# Design review: a minibinder for a Knr4/Smi1-like protein

The target was a Knr4/Smi1-like domain-containing protein from Flavobacteriales.

Target sequence: MNNFILTEQVVTTLDVSNLEFEIGITLPEKYKEHILRFNGGCPDEKDCFKGKVIAHFYPIKYGKSPLEKTYDRIKDLLPNKFLNFAYDGGGNPFCFNLNDGINYGKIYYCPMDMGEVEPEFLANSFEEFMNGLTEDCDY

Starting binder: LDEVKPLIAKLNPKAQEKALAALEIAKREYNAFVKSLKEAGEYDEGAVNQFEGQLIFLMVQLIKRLRKQ

A model of the two together, with the target as the first chain:
């Protein structure tokens, strides 16, 4: 079980549905289950995936920079229907591909430090991503 | 930045002292960043929150390292 710290106030299924309504996109079920347990925050011990440190998950509804605001700000910089759900220490988002079809729910790293977003495939699903988190990034 | 205080409180007393010292430095960096944006006429709440997020990340990494010692 992945523990999270610095989480925001717990949200309800209605809050999650309101987010989906606001952004016009259906979220992956395992991600919605996660939000109901841990709204935002940081992975505690297992915070590394394929050499990348996950700094924070965006909270919904609460916090200084909730997903609703950050998605609206950066969505035009991302590929169509990519949704930022977390970010690394430099502010580079980890995104879902939420386009309908075979790629729905796949996870990409979308570094923004080079001026153009070149998504890097990470995982086939949120469940795979969360199960693949490790302690300490490889050297 | 005050969000990390409960995490610091869980450390042993020596580690708490180190983490609190680092927190004071981070607060000074935060205030300096905000001041620089205001003086340049570039204040933006999103940029300030993003910078604070980076400082929180660094504090969390320090706290995790101190817990392992």
């Amino acid at each position: 079980m992945n523990n999270f710290i610095l989480t925001e106030q717990v949200v309800t299924t209605l809050d999650v549905s309101n987010l989906e309504f606001e952004i016009g996109i259906t979220l992956p079920e395992k991600y919605k289950e996660h939000i109901l347990r841990f709204n935002g925050g940081c992975p505690d011990e297992k915070d590394c995936f394929k050499g990348k440190v996950i700094a924070h998950f965006y909270p919904i509804k609460y916090g200084k920079s909730p997903l609703e605001k950050t998605y609206d700000r950066i969505k035009d910089l991302l590929p169509n229907k990519f949704l930022n759900f977390a970010y690394d220490g430099g502010g580079n988002p980890f995104c879902f591909n939420l386009n309908d079809g075979i790629n729905y729910g796949k996870i990409y790293y979308c570094p923004m430090d080079m001026g153009e977003v070149e998504p890097e495939f990470l995982a086939n699903s949120f469940e795979e991503f969360m199960n693949g988190l490790t302690e300490d990034c490889d050297y | 930045l005050d969000e990390v205080k409960p995490l610091i409180a869980k450390l042993n007393p020596k580690a708490q002292e180190k983490a609190l010292a680092a927190l004071e430095i981070a607060k000074r960096e935060y205030n300096a960043f905000v001041k620089s944006l205001k003086e340049a006429g570039e204040y933006d709440e999103g940029a300030v929150n993003q910078f604070e997020g980076q400082l929180i990340f660094l504090m969390v990494q320090l706290i995790k390292r101190l817990r392992k010692q």

All structures and binding outcomes here were computed predictions, and none was measured in an assay.

## I to K at position 56, V to A at position 60

On the binder's third helix, I56 grazed the target's L6 and H56, and V60 grazed its I5 and L6. The swaps gave a worse predicted binder. The mutant could not be placed reliably; adding charge and removing bulk beside a greasy patch may both have cost something.

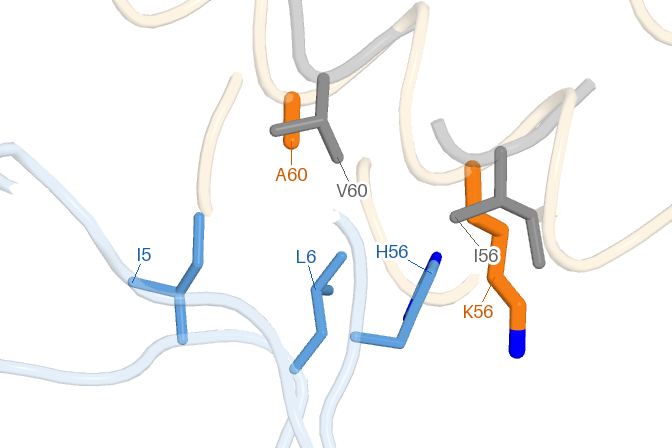
I to K at position 56 and V to A at position 60 near target I5, L6 and H56, with old side chains gray, new ones orange and target residues blue. Only one of the repeated predictions is pictured each time, with dashes for its possible hydrogen bonds; only those that persist from model to model count as bonds in the text.

## K to H at positions 64 and 68

Binder K64 hydrogen-bonded to the backbone of target P43 and D44, rested against D44 and formed a salt bridge with D47. Binder K68 paired with target D136. The swaps hurt predicted binding. No dependable pose emerged, perhaps because short, mostly neutral histidines replaced lysine's reach poorly.

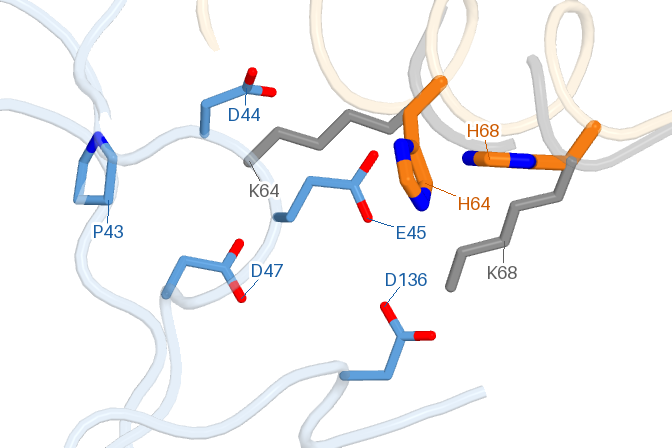
K to H at positions 64 and 68, with target P43, D44, D47 and D136.

## E to D at position 3

E3, on the binder's first helix, brushed target L6. With aspartate present, the modelled hold stayed about the same, and the incumbent remained. The shorter acid kept that marginal contact.

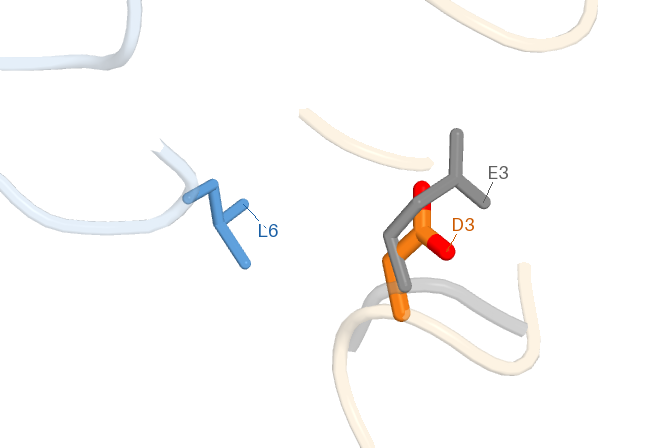
E to D at position 3, beside target L6.

## V to W at position 60

Binder V60 lay just within reach of target I5 and L6. The swap brought no real change in predicted binding and was not kept. Tryptophan packed against target I5 and D44 and hydrogen-bonded to the P43 backbone, while binder G53 and R67 gained bonds to target H56 and E45. However, binder K64 lost its P43 bond and D44 packing, so gains and losses may have cancelled.

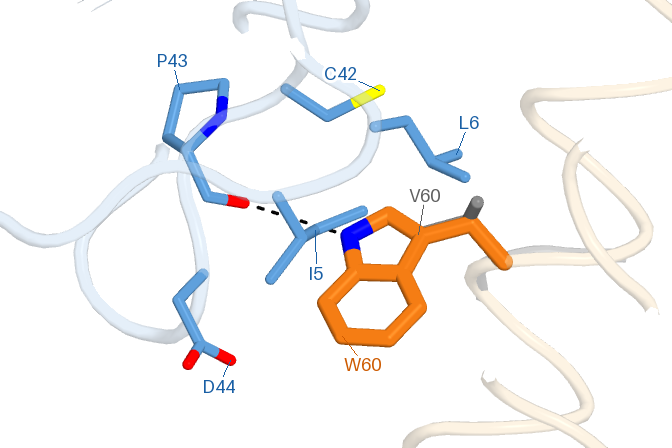
V to W at position 60, with target I5, P43 and D44.

## K to Y at position 64

Binder K64 engaged the target's acidic loop at P43, D44 and D47. Tyrosine hurt predicted binding. The pose became uncertain, suggesting that a rigid ring fitted less well than a flexible chain.

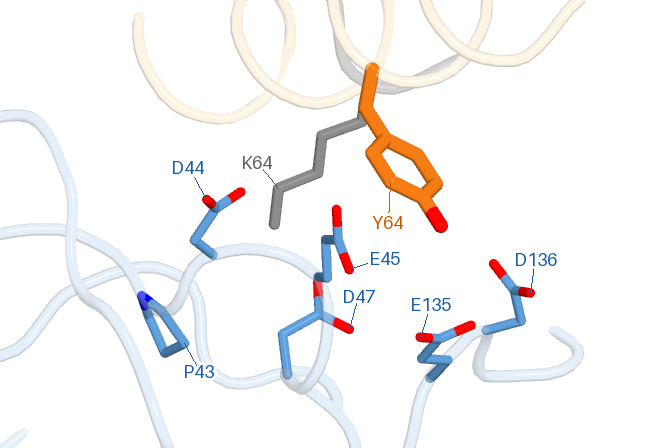
K to Y at position 64, with target P43, D44 and D47.

## Q to F at position 50, G to A at position 53

On the third helix, binder Q50 skimmed target G90, and G53 skimmed target H56. With both swaps, the modelled hold tightened, and this mutant became the incumbent. F50 packed against target G91, A53 met Y87 and made a backbone hydrogen bond to H56, and binder I56 settled against H56. Glycines leave room for a ring to lie flat, and alanine favors a helix, but neither swap was tested alone.

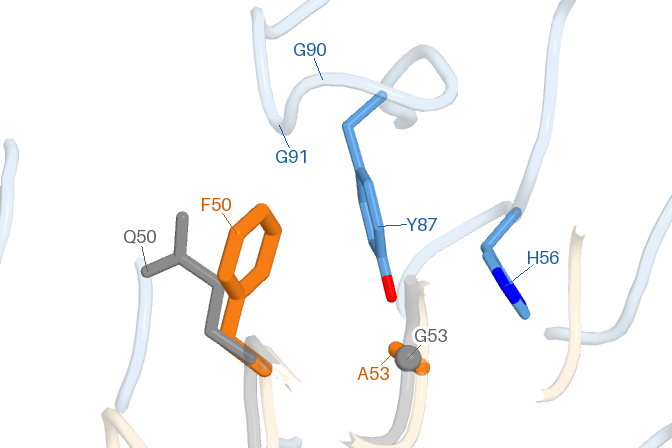
Q to F at position 50 and G to A at position 53, with target H56, Y87, G90 and G91.

## A to V at position 53, K to S at position 64

Binder A53 sat against target H56 and Y87, while K64 held the acidic loop. The swaps made a far worse predicted binder, with no reliable placement. Branched valine may have crowded the strands, and serine was probably too short for the loop.

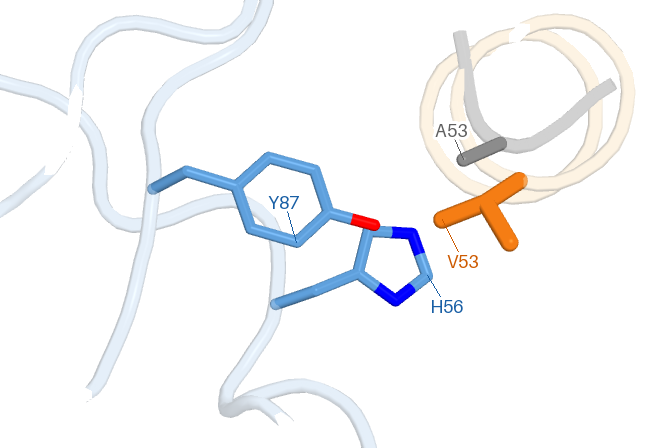
A to V at position 53, with target H56 and Y87.

## K to Y at positions 64 and 68

These binder lysines formed salt bridges with target D47 and D136. The tyrosines badly hurt predicted binding, and no trustworthy pose remained. Tyrosine at 64 had already done harm alone, leaving the share of position 68 unclear.

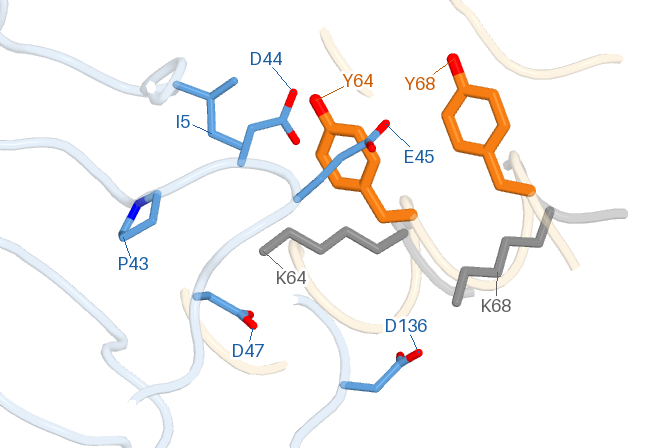
K to Y at positions 64 and 68, laid onto the earlier design's pose, with target D44, D47 and D136.

## E to M at position 3, I to K at position 56

Binder E3 grazed target L6, and I56 leaned on target H56. With these swaps, the modelled hold loosened. M3 still only brushed L6, and K56 packed against L6 and H56, but binder A53 lost its backbone bond to H56. Lysine may have disturbed that bond, though it was never tested alone.

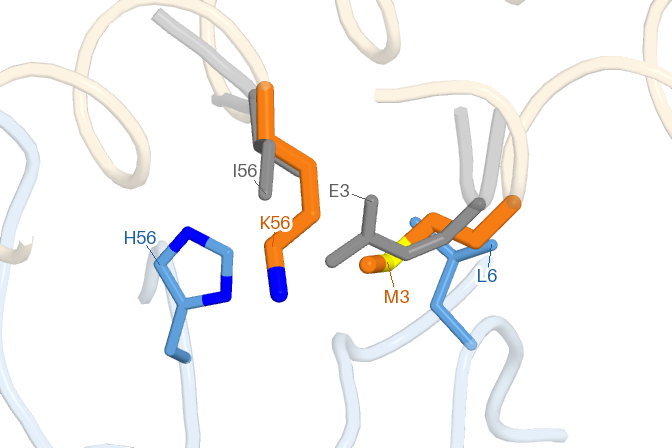
E to M at position 3 and I to K at position 56, with target L6 and H56.

## K to L at position 64

Binder K64 still reached target P43, D44 and D47. This swap produced a far worse predicted binder, lacking a credible pose. Leucine gave up the polar bonds, and its branched shape probably offered little packing in return.

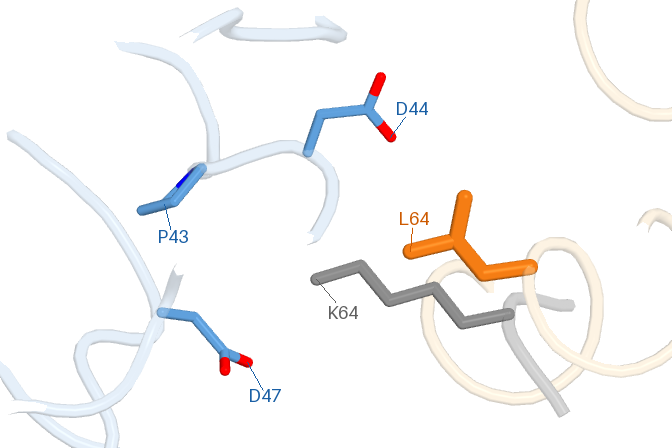
K to L at position 64, with target P43, D44 and D47.

## A to V at position 53, K to E at position 64

Binder A53 contacted target H56 and Y87, and K64 paired with target D47. The swaps severely hurt predicted binding and left the placement unresolved. Glutamate was probably repelled by the acidic loop, and valine's own effect again could not be separated.

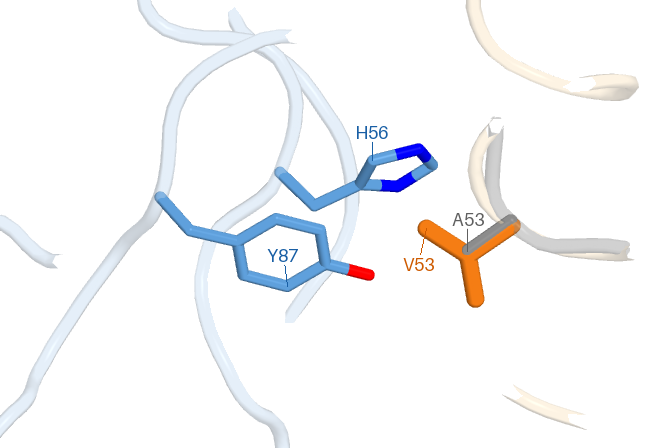
A to V at position 53, laid onto the earlier design's pose, with target H56 and Y87.

## L to Q at position 7, F to L at position 57

Binder L7, on the first helix, packed against target I5 and L6, and F57, on the third, covered target V53, A55 and G89. With both replaced, the modelled hold loosened sharply. No convincing pose survived, plausibly because two hydrophobic contacts were weakened together.

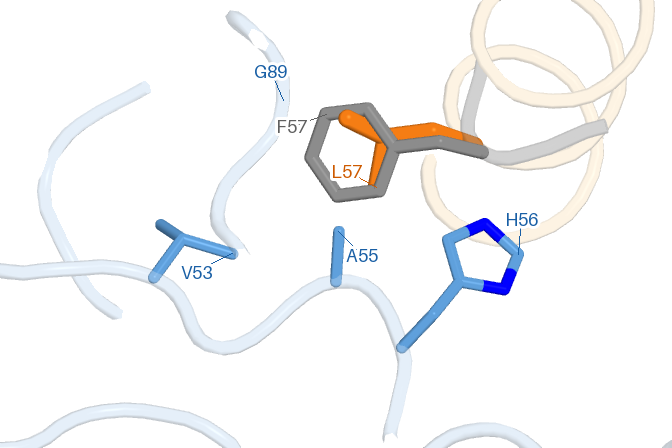
F to L at position 57, with target V53, A55 and G89.

## Q to V at position 61

Binder Q61 made only glancing contact with target D47. Valine gave a better predicted binder, which became the incumbent. Both V61 and binder F57 now packed against target Y139, suggesting that a compact nonpolar side chain helped seat that ring.

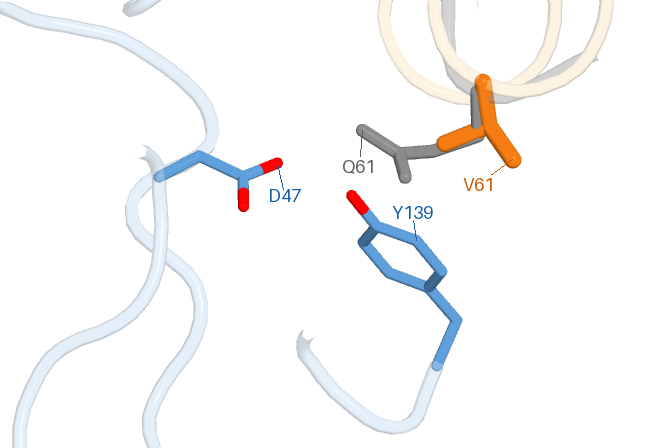
Q to V at position 61, with target D47 and Y139.

## E to K at position 52, F to N at position 57

Binder E52 formed a salt bridge with the target's K64, and F57 contacted target V53, A55, G89 and Y139. The swaps greatly hurt predicted binding, leaving no dependable pose. Either facing like charges or putting a small polar group on a nonpolar surface could have been responsible.

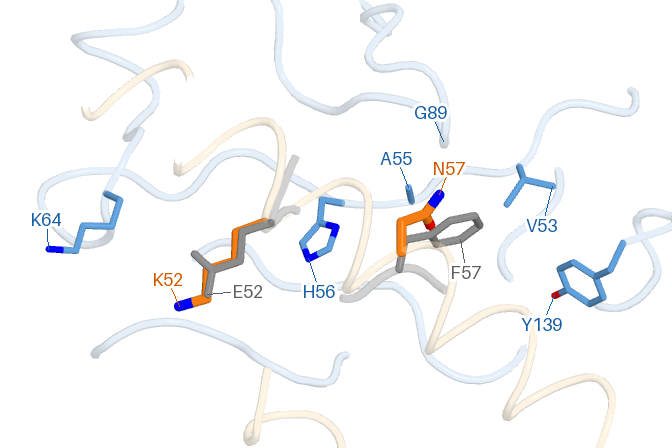
E to K at position 52 and F to N at position 57, with target V53, A55, K64, G89 and Y139.

## E to W at position 3, Q to N at position 54

In the incumbent, binder E3 rested on target L6, and Q54 hydrogen-bonded to the backbone of target G89. With these swaps, the modelled hold became far looser. The mutant had no reliable placement; asparagine may have fallen short of G89, or tryptophan may have been too bulky.

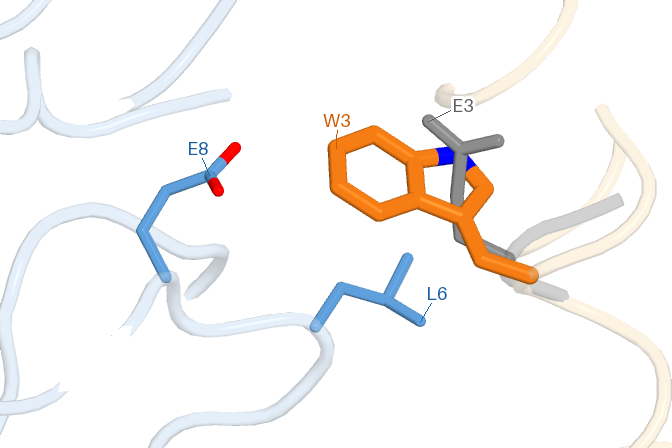
E to W at position 3, with target L6 and E8.

## G to D at position 46

G46, on the binder's third helix, had no lasting target contact. Aspartate made a better predicted binder and was carried forward. It formed salt bridges with target K69 and R73 and packed against R73, so the gain probably came from matching an unused basic patch.

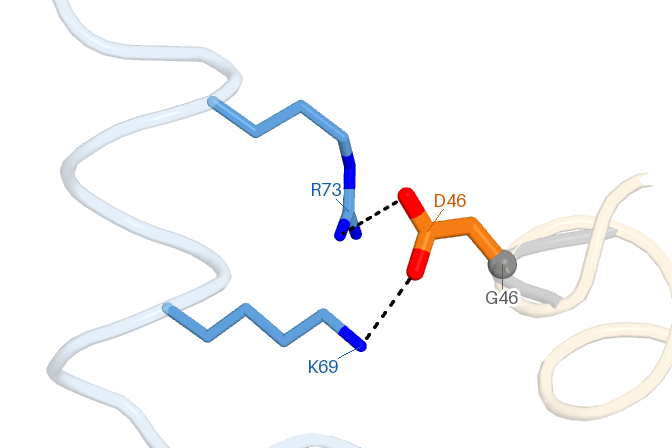
G to D at position 46, with target K69 and R73.

## I to T at position 56, F to W at position 57

Binder I56 packed against target H56, and F57 against target V53, A55, G89 and Y139. The swaps helped predicted binding, giving a new incumbent. W57 kept those partners and added H56, while T56 only grazed target L6. Binder Q54 gained a hydrogen bond to H56 and packing on G89, though A53 lost its H56 packing and K64 its P43 bond and D44 packing. The broader ring may have filled the site better, but the credit could not be divided.

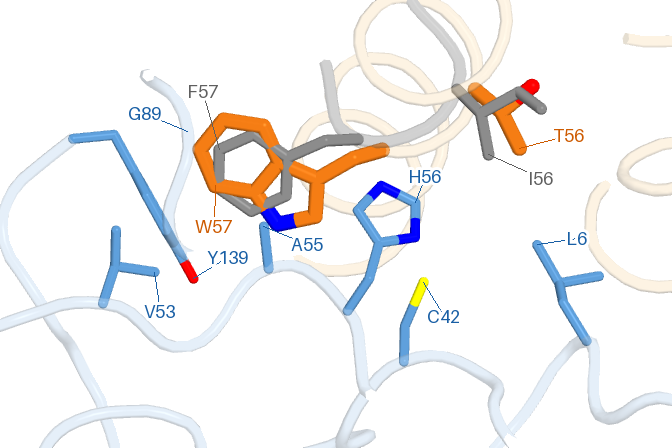
I to T at position 56 and F to W at position 57, with target V53, A55, H56, G89 and Y139.

## K to E at position 18, K to M at position 64

Binder K18, on the second helix, had no steady target contact, while K64 still bonded to target D47 and the D44 backbone. With both swaps, the modelled hold tightened, and the mutant replaced the incumbent. E18 stayed clear of the target. M64 packed against D44 and binder V60 reached target C42, while Q54 lost its two recent gains. Methionine, unbranched and flexible like lysine, may have fitted where other replacements had not. The changed background or E18's charge could also have mattered.

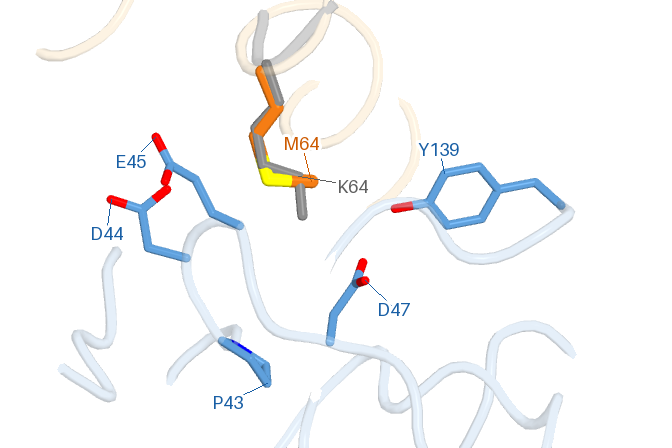
K to M at position 64, with target P43, D44 and D47.

## The resulting design

That last mutant was the best overall, with a confidently modelled interface and far better predicted binding than the start.

Final binder: LDEVKPLIAKLNPKAQEEALAALEIAKREYNAFVKSLKEAGEYDEDAVNFFEAQLTWLMVVLIMRLRKQ

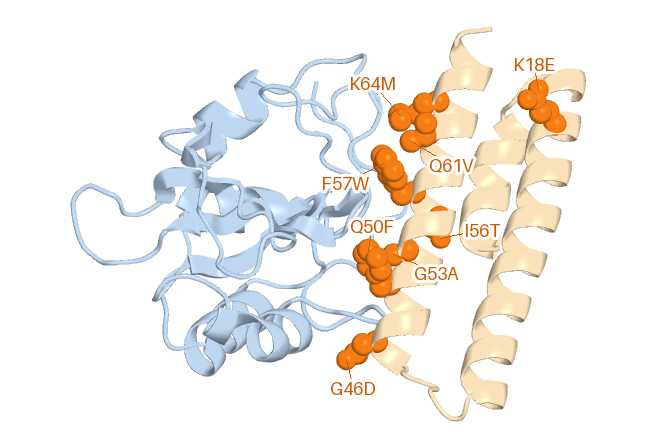
The final complex, with the target pale blue, the binder pale orange and side chains that differ from the start as orange spheres.

## What the target wants

The predictions favored an interface carried by the binder's third helix, centred on aromatics: F50 against target Y87, G90 and G91, and W57 across target V53, A55, H56, G89 and Y139. Between them sat a small A53 and a Q54 reaching the target's G89 backbone. Nonpolar binder residues completed the surface, with L7 on target I5 and L6, V60 on I5 and C42, and V61 on Y139.

Around that core, the predictions favored complementary charges: binder D46 with target K69 and R73, E52 with target K64, R67 with target D44 and E45, and K68 with target D136. Binder position 64 appeared to prefer a long, unbranched chain, either lysine or, in the final setting, methionine.

The clearest things to avoid were leucine and tyrosine at binder position 64, each predicted to weaken binding alone. Histidine, serine or glutamate there, valine at 53, lysine at 56 and smaller residues at 57 also appeared only in poorer mutants, but always alongside another swap.